# Fitting a minibinder to the strands of a Streptomyces methyltransferase

A tryptophan stands out on one strand of the target, a type 12 methyltransferase from Streptomyces, and the helix of a 65-residue minibinder settles against its broad ring. All structures and outcomes here are computed rather than measured, so every statement about binding is a prediction.

Target sequence: MHTSSGTSLPAVPAALAPVLPSRYERPHSPAHPLRPPHRPELSGHLDLPAPGAGIRLRSDTLPGLETVSPGDEDSVWLHDALLGPHSADIVRYLGLARSTGGPVLDLGSGAGRLAVPFARHGYAVEAVDRDGPALERLENWARRIGPQVAELIVTHRTDLTELRLDGDYRLALLAGAMVSAVPPHARPRLLREIASHLGAGGALALDYTSHLLPGLIAEPQRTWAFQVPRFDGIDEWVVARQDFDLRTMSERITYYATRTGKLSTERIVLSTDKWIVDGEHLAAELHAAGLHIEGRRRHRIDERTESVLLVCRTDD

Starting binder: MLSKKDLKEIISLLILMVDLDEVSNFEVRDEDGHILEIQVERKKDKNKVRVKVIDDDDGEINIEL

Co-folded model of the target and the binder:
Amino acid sequence: MHTSSGTSLPAVPAALAPVLPSRYERPHSPAHPLRPPHRPELSGHLDLPAPGAGIRLRSDTLPGLETVSPGDEDSVWLHDALLGPHSADIVRYLGLARSTGGPVLDLGSGAGRLAVPFARHGYAVEAVDRDGPALERLENWARRIGPQVAELIVTHRTDLTELRLDGDYRLALLAGAMVSAVPPHARPRLLREIASHLGAGGALALDYTSHLLPGLIAEPQRTWAFQVPRFDGIDEWVVARQDFDLRTMSERITYYATRTGKLSTERIVLSTDKWIVDGEHLAAELHAAGLHIEGRRRHRIDERTESVLLVCRTDD
Amino acid sequence: MLSKKDLKEIISLLILMVDLDEVSNFEVRDEDGHILEIQVERKKDKNKVRVKVIDDDDGEINIEL
Repeated sequence: MHTSSGTSLPAVPAALAPVLPSRYERPHSPAHPLRPPHRPELSGHLDLPAPGAGIRLRSDTLPGLETVSPGDEDSVWLHDALLGPHSADIVRYLGLARSTGGPVLDLGSGAGRLAVPFARHGYAVEAVDRDGPALERLENWARRIGPQVAELIVTHRTDLTELRLDGDYRLALLAGAMVSAVPPHARPRLLREIASHLGAGGALALDYTSHLLPGLIAEPQRTWAFQVPRFDGIDEWVVARQDFDLRTMSERITYYATRTGKLSTERIVLSTDKWIVDGEHLAAELHAAGLHIEGRRRHRIDERTESVLLVCRTDD
Repeated sequence: MLSKKDLKEIISLLILMVDLDEVSNFEVRDEDGHILEIQVERKKDKNKVRVKVIDDDDGEINIEL
């Protein structure tokens, strides 16, 4: 069983996996208090498997409480609020494309938070996601910007565990910790498929959350509070609960948020599941796929958690 | 430092995790690693909440929602 607390791993698109509020490039000091900051960038460091059906909360004793399922329009709102267009990782991934060029393969693209900005910078992008509605939102966004952007994007609806590529790419992205959304047994095949379709000098860039395992075992449940920005200039509070399951080596993160609408204030719940990544094991899988790690960046999030970005190249 | 308004918003989300007539204790971390200890007692009519900020020395705040 791959679930904690008896819950099945749900089939929610990887692009809906929110990232923890500690920014990828967030300050490295845990001393800042919980208060509304003047932050231009979005938080995002917790990587989760594709989210499944949301936790249905009982609202019979709290008036005004509402519960939504993943994939509903309300969960899309929360996802967009958590992974808006100003995520700090976008700048870093765009920087890589300046050295590699395109075409770019965006694996787990969601609604295009990377794919659309890449196309705006002139890169041809293939955006891959299993979530049809997310890909439709991506296509609509690109069309709203203009035909020059829309013509650079091709969407591909498939599960990463069944990915089959036809072309070659200069840069492949498993951003937003998408590697953690892939079951460990399916990861070697995915990495080999990617590697065999990177052209000469091509790169795979990915990020994942590295955990100190003894800390996860000692404190398998943690709760955070953070704010996400809205376009109307109001930051909304989110509470996130991490539940680690040692038996499956997976975590579930449940996000509780308030959505303030024109007519009402609502409570939103979204949960996501991710496999815990062992960095040494992942490095061995990359090597077995014919890739070597060329660059590594680490960003400490807390005493037991860091975000890791890897840039990998095909073997010469 | 968190405002009383911010604390009420955070607590209103924590209550979603607490069953009726139960008491739950939370350690809520911010993005900087500060820890809030929040005790929530969920009741049918109104909830009782006790807040203690854990990072160096802090007052206890009682909030009723």

That tryptophan is Trp237, and the binder's Leu2, Asp6, Glu9 and Ile10 gather around it. Binder Leu13, Leu16 and Met17 cover the neighboring surface around target Tyr256. The binder's first strand also pairs with the target, through backbone hydrogen bonds from Arg29 to target Thr223 and Ala225.

## Candidate 1

Mutating binder leucine 13 to phenylalanine is predicted to destabilize the complex severely. This helix leucine nestles among target Trp237, Val238, Val239, Tyr256 and Ala257. With phenylalanine the binder cannot be placed reliably, perhaps because a rigid ring is too bulky there.

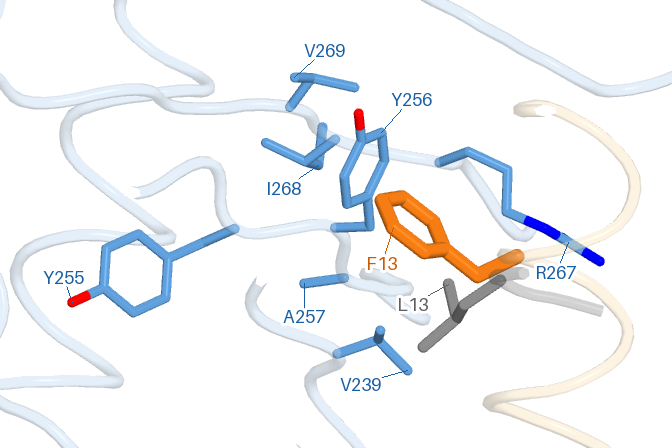
Leucine 13 to phenylalanine, overlaid on the earlier pose near target Val239 and Tyr256, with the old side chain gray, the new orange and target residues blue. In every panel, a dashed line is a polar contact in that particular model; the text follows the consensus of the predictions, so the two can differ.

## Candidate 2

Changing binder glutamate 27 to aspartate and valine 49 to isoleucine is predicted to strengthen binding. On the first strand, Glu27 sits near the like charge of target Glu219, whereas the shorter aspartate only grazes target Thr223. Position 49, on the third strand, has no lasting target contact either way. The binder shifts, and its Val28 leaves target Thr223 and Trp224. Reduced repulsion may help, though the mutations are not separated. Both carry forward.

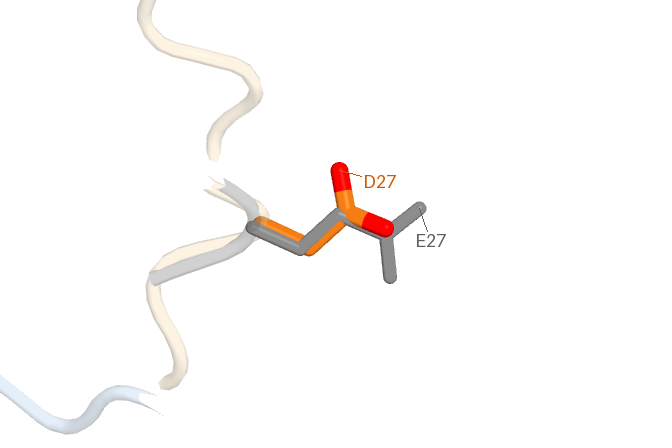
Glutamate 27 to aspartate, with the old binder overlaid on the new pose and no target residue close enough to draw.

## Candidate 3

Replacing binder aspartate 32 with asparagine is predicted to leave binding essentially unchanged. Neither side chain holds a contact with the target from this loop, so the charge seems to matter little. Asp32 stays.

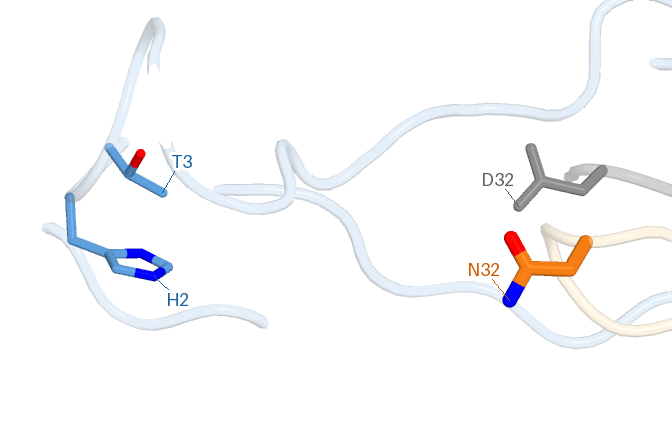
Aspartate 32 to asparagine, with target His2 and Thr3.

## Candidate 4

Together, binder aspartate 6 to phenylalanine and valine 18 to asparagine are predicted to diminish binding sharply. Asp6 lies against target Trp237 and hydrogen-bonds to it, which a phenylalanine side chain cannot do. Val18, in a loop, has no regular target partner. No dependable placement emerges, and either mutation could be responsible.

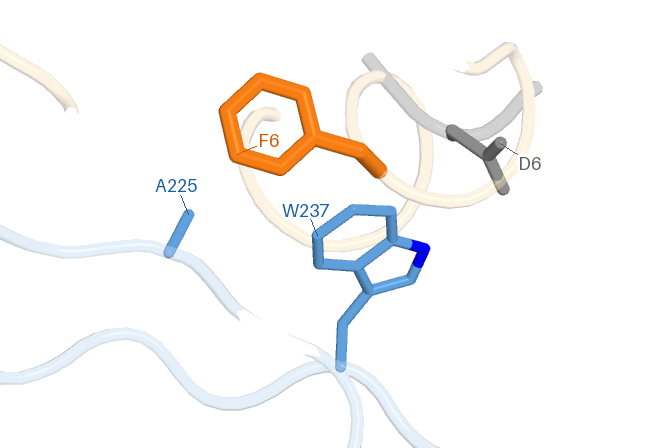
Aspartate 6 to phenylalanine, overlaid on the earlier pose beside target Ala225 and Trp237.

## Candidate 5

Binder leucine 16 to glycine, with aspartate 19 to methionine, is predicted to weaken binding greatly. Leu16 rests against target Tyr256 and Arg267, while the loop residue Asp19 has no consistent contact. The binder's position becomes uncertain. Glycine removes the side chain and tends to loosen helices, a plausible but unisolated cause.

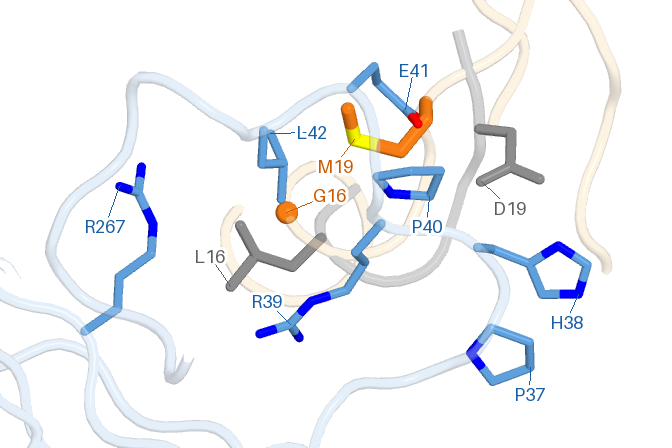
Leucine 16 to glycine and aspartate 19 to methionine, overlaid on the earlier pose near target Pro37 through Leu42 and Arg267.

## Candidate 6

The pairing of binder aspartate 6 to valine and phenylalanine 26 to leucine is predicted to destabilize the complex heavily. Valine cannot supply the side-chain hydrogen bond to target Trp237, and leucine replaces a first-strand ring that leans on target Thr223. No trustworthy arrangement results, and either loss could contribute.

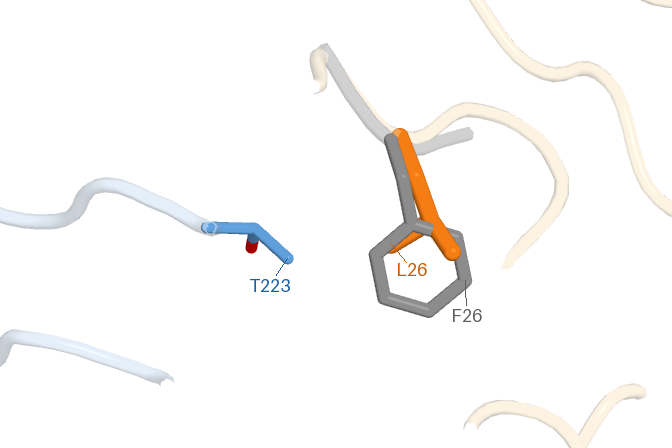
Phenylalanine 26 to leucine, overlaid on the earlier pose beside target Thr223.

## Candidate 7

Trimming binder valine 28 to alanine is predicted to weaken binding drastically. The valine touches target Ala225, while the alanine only brushes target Leu46 in a different binding arrangement. Valine's branched side chain favors strands and may keep this one shaped for pairing.

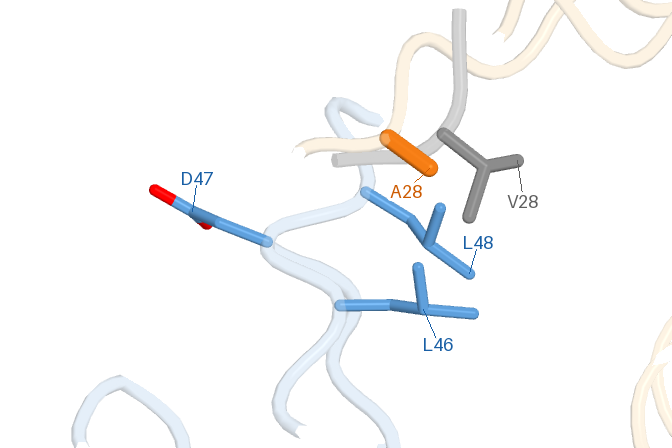
Valine 28 to alanine near target Leu46, Asp47 and Leu48, with the old binder overlaid on the new pose.

## Candidate 8

On its own, binder phenylalanine 26 to methionine is predicted to diminish binding greatly. The contact with target Thr223 disappears and the binder docks differently. Since the leucine variant also fares badly, albeit with a second mutation, the ring may matter more than hydrophobicity alone.

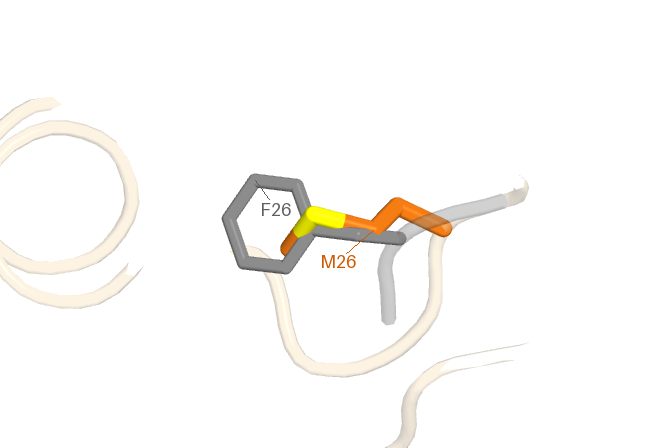
Phenylalanine 26 to methionine, with the old binder overlaid on the new pose and no target residue within drawing range.

## Candidate 9

Swapping binder valine 18 for leucine and aspartate 19 for glutamate is predicted to destabilize the complex severely. Neither original loop residue engages the target consistently, yet the variant has no reliable placement. The contacts do not explain this, and it warns that these positions may also matter in candidates 4 and 5.

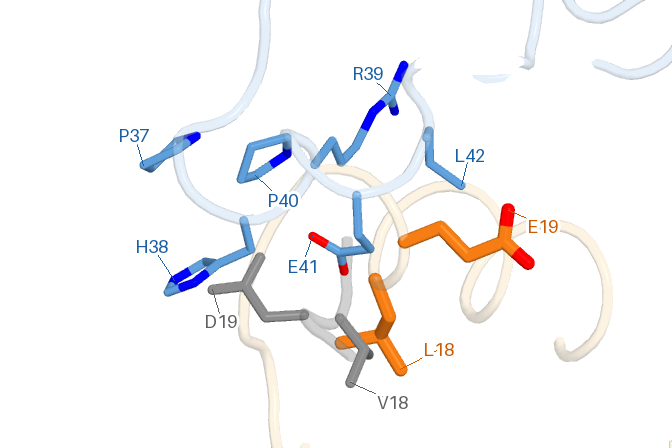
Valine 18 to leucine and aspartate 19 to glutamate, overlaid on the earlier pose near target Pro37 through Leu42.

## Candidate 10

Turning binder arginine 29 into leucine is predicted to weaken binding sharply. Besides its backbone pairing, the arginine forms a salt bridge with target Glu219 and lies along target Trp224 and Arg222, despite the latter's like charge. Leucine keeps none of this, merely skimming target Ile55 and Arg56 as the binder shifts and its Val28 leaves target Ala225. A long side chain with a polar tip may anchor the strand.

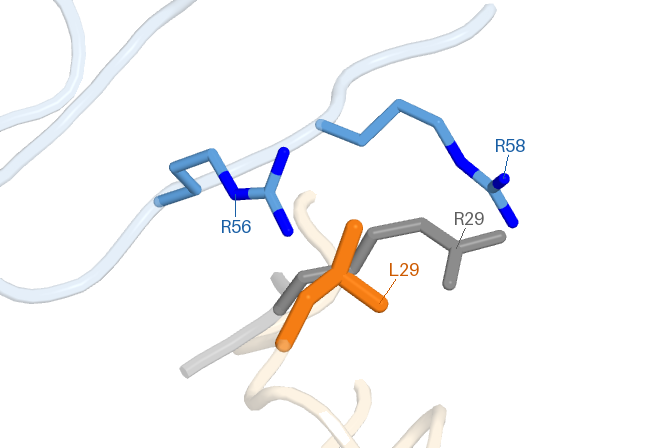
Arginine 29 to leucine near target Arg56 and Arg58, with the old binder overlaid on the new pose.

## Candidate 11

Mutating binder serine 12 to aspartate, leucine 13 to serine and leucine 16 to glutamate is predicted to diminish binding drastically. Ser12 only grazes target Thr258 and Arg267, but the leucines cover the patch around target Val239 and Tyr256. The variant finds no dependable position, probably because this helix face becomes too polar.

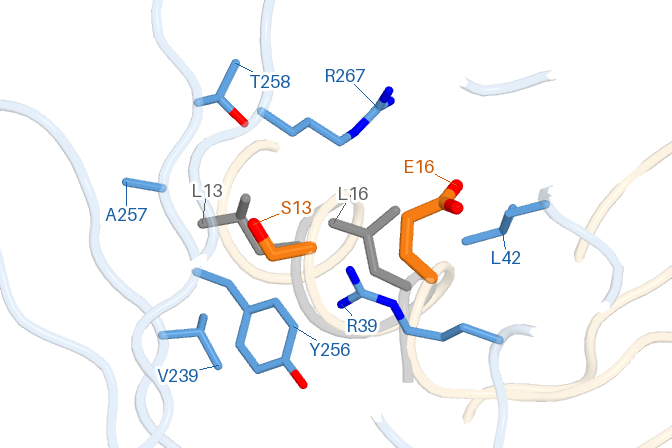
Leucine 13 to serine and leucine 16 to glutamate, overlaid on the earlier pose near target Val239, Tyr256 and Arg267.

## Candidate 12

Shortening binder valine 51 to alanine is predicted to stabilize the complex. This third-strand position has no lasting target contact before or after. The only addition puts binder Glu9 near target Glu236, a like-charge pairing that cannot explain the gain. The effect may arise within the binder's fold. Ala51 joins the best design so far.

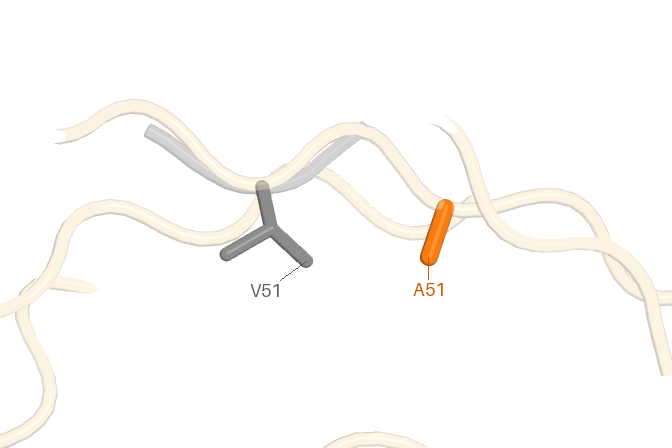
Valine 51 to alanine, with the old binder overlaid on the new pose and no target residue near enough to show.

## Candidate 13

Combining binder leucine 16 to phenylalanine, arginine 29 to lysine and glutamate 31 to proline is predicted to weaken binding greatly. Position 16 keeps target Arg267 but trades Tyr256 and Leu57 for Leu65. Lysine retains the backbone pairing and target Trp224 but loses Glu219 and Arg222. Loop position 31 moves from target Ala11 and Pro13 to Trp237. The binder shifts and its Val28 leaves target Ala225, so no single cause stands out.

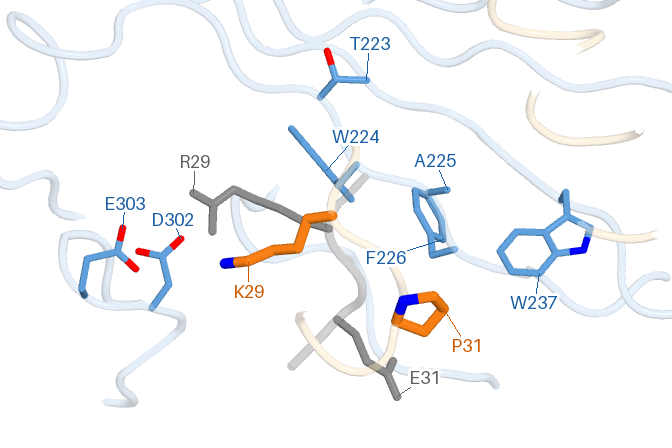
Arginine 29 to lysine and glutamate 31 to proline, with target Thr223 through Phe226 and Trp237.

## Candidate 14

With binder arginine 29 to tyrosine and glutamate 37 to lysine, predicted binding stays about level. Tyrosine hydrogen-bonds to target Glu219, lies against Arg222 and Trp224, and preserves the backbone pairing. Binder Val28 regains target Trp224, while position 37, on the second strand, remains uninvolved. Reaching Glu219 may therefore matter more than carrying a positive charge. Neither mutation is kept.

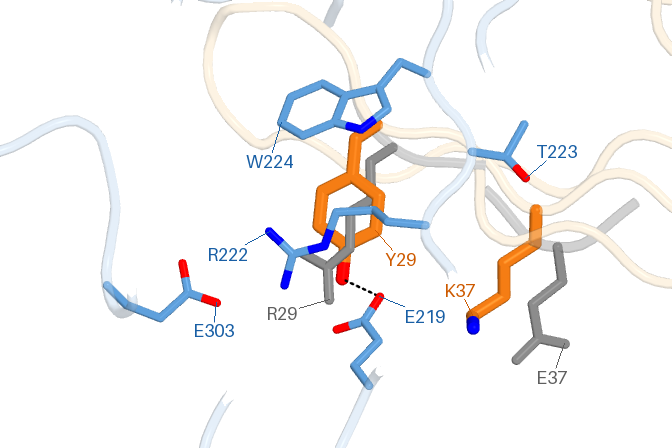
Arginine 29 to tyrosine and glutamate 37 to lysine, with target Glu219, Arg222 and Trp224.

## Candidate 15

Changing binder serine 12 to arginine, aspartate 27 to glutamate and arginine 42 to phenylalanine is predicted to destabilize the complex heavily. Position 12 loses its faint touch on target Arg267, and position 42, on the second strand, loses target Leu62. In a different docking arrangement, Glu27 meets target Trp224 and makes the backbone bonds to Thr223 and Ala225 that binder Arg29 made before. The strand appears to have slipped out of register.

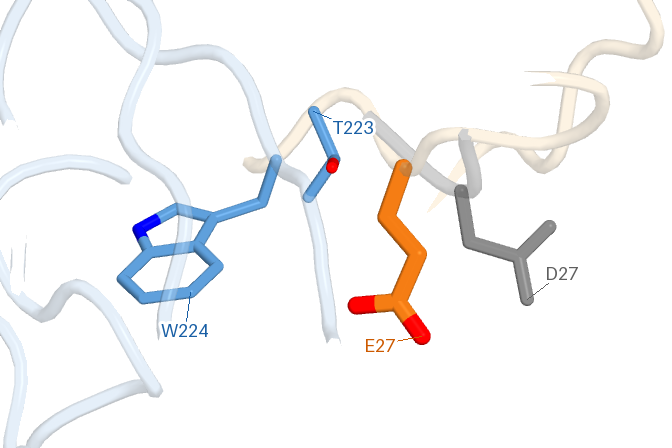
Aspartate 27 to glutamate beside target Thr223 and Trp224, with the old binder overlaid on the new pose.

## Candidate 16

Mutating binder aspartate 30 to leucine, glutamate 31 to methionine and arginine 50 to leucine is predicted to boost binding. On the first strand, Asp30 only skims target Trp224 and Ala225, whereas leucine sits against Ala225. Glu31 touches target Ala11 and Pro13, while methionine reaches Pro10, Pro13, Trp224 and Phe226. Position 50, on the third strand, stays out of the interface. The binder shifts, and its Glu9 leaves target Glu236. Nonpolar side chains plausibly suit these rings better than acids do, though no mutation is isolated. All three are kept.

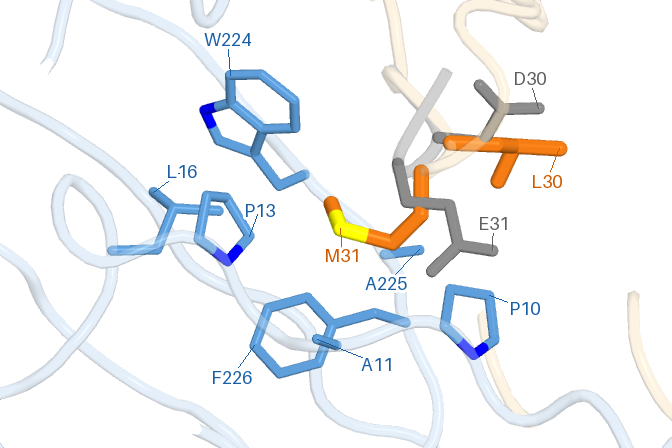
Aspartate 30 to leucine and glutamate 31 to methionine, with target Pro10, Pro13, Trp224, Ala225 and Phe226.

## What this target wants

Candidate 16 is the best design overall, carrying Asp27, Leu30, Met31, Ile49, Leu50 and Ala51. It is predicted to bind far more strongly than the starting design, with a confidently modelled interface.

Final binder: MLSKKDLKEIISLLILMVDLDEVSNFDVRLMDGHILEIQVERKKDKNKILAKVIDDDDGEINIEL

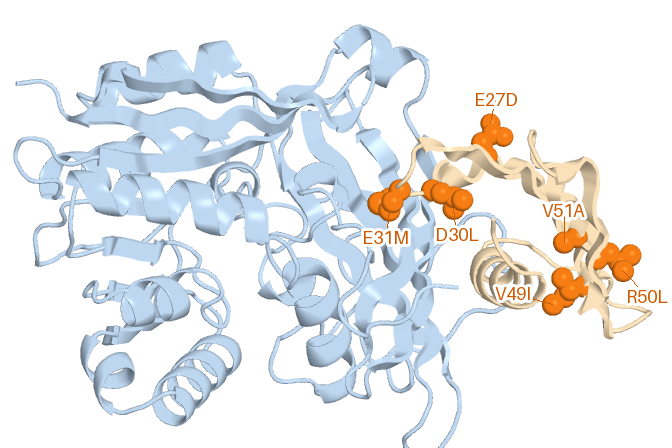
The whole final complex, with the target pale blue, the binder pale orange and side chains that differ from the start as orange spheres.

On the binder's helix, the predictions favor keeping Asp6 hydrogen-bonded to target Trp237, with binder Glu9 and Ile10 alongside, and leucines at 13 and 16 against the surface around target Tyr256.

On and beside the pairing strand, they favor Phe26, a short Asp27, a branched Val28 and nonpolar residues at 30 and 31, the latter reaching the target's proline and aromatic rings. Binder position 29 seems to need a long, polar-tipped side chain that spans target Trp224 and reaches Glu219, as arginine and tyrosine do.

The predictions argue against a bulky ring at binder position 13, a polar helix face, smaller side chains at 28 or 29, and casual changes to the loop at 18 and 19, which appears sensitive even without a lasting grip on the target.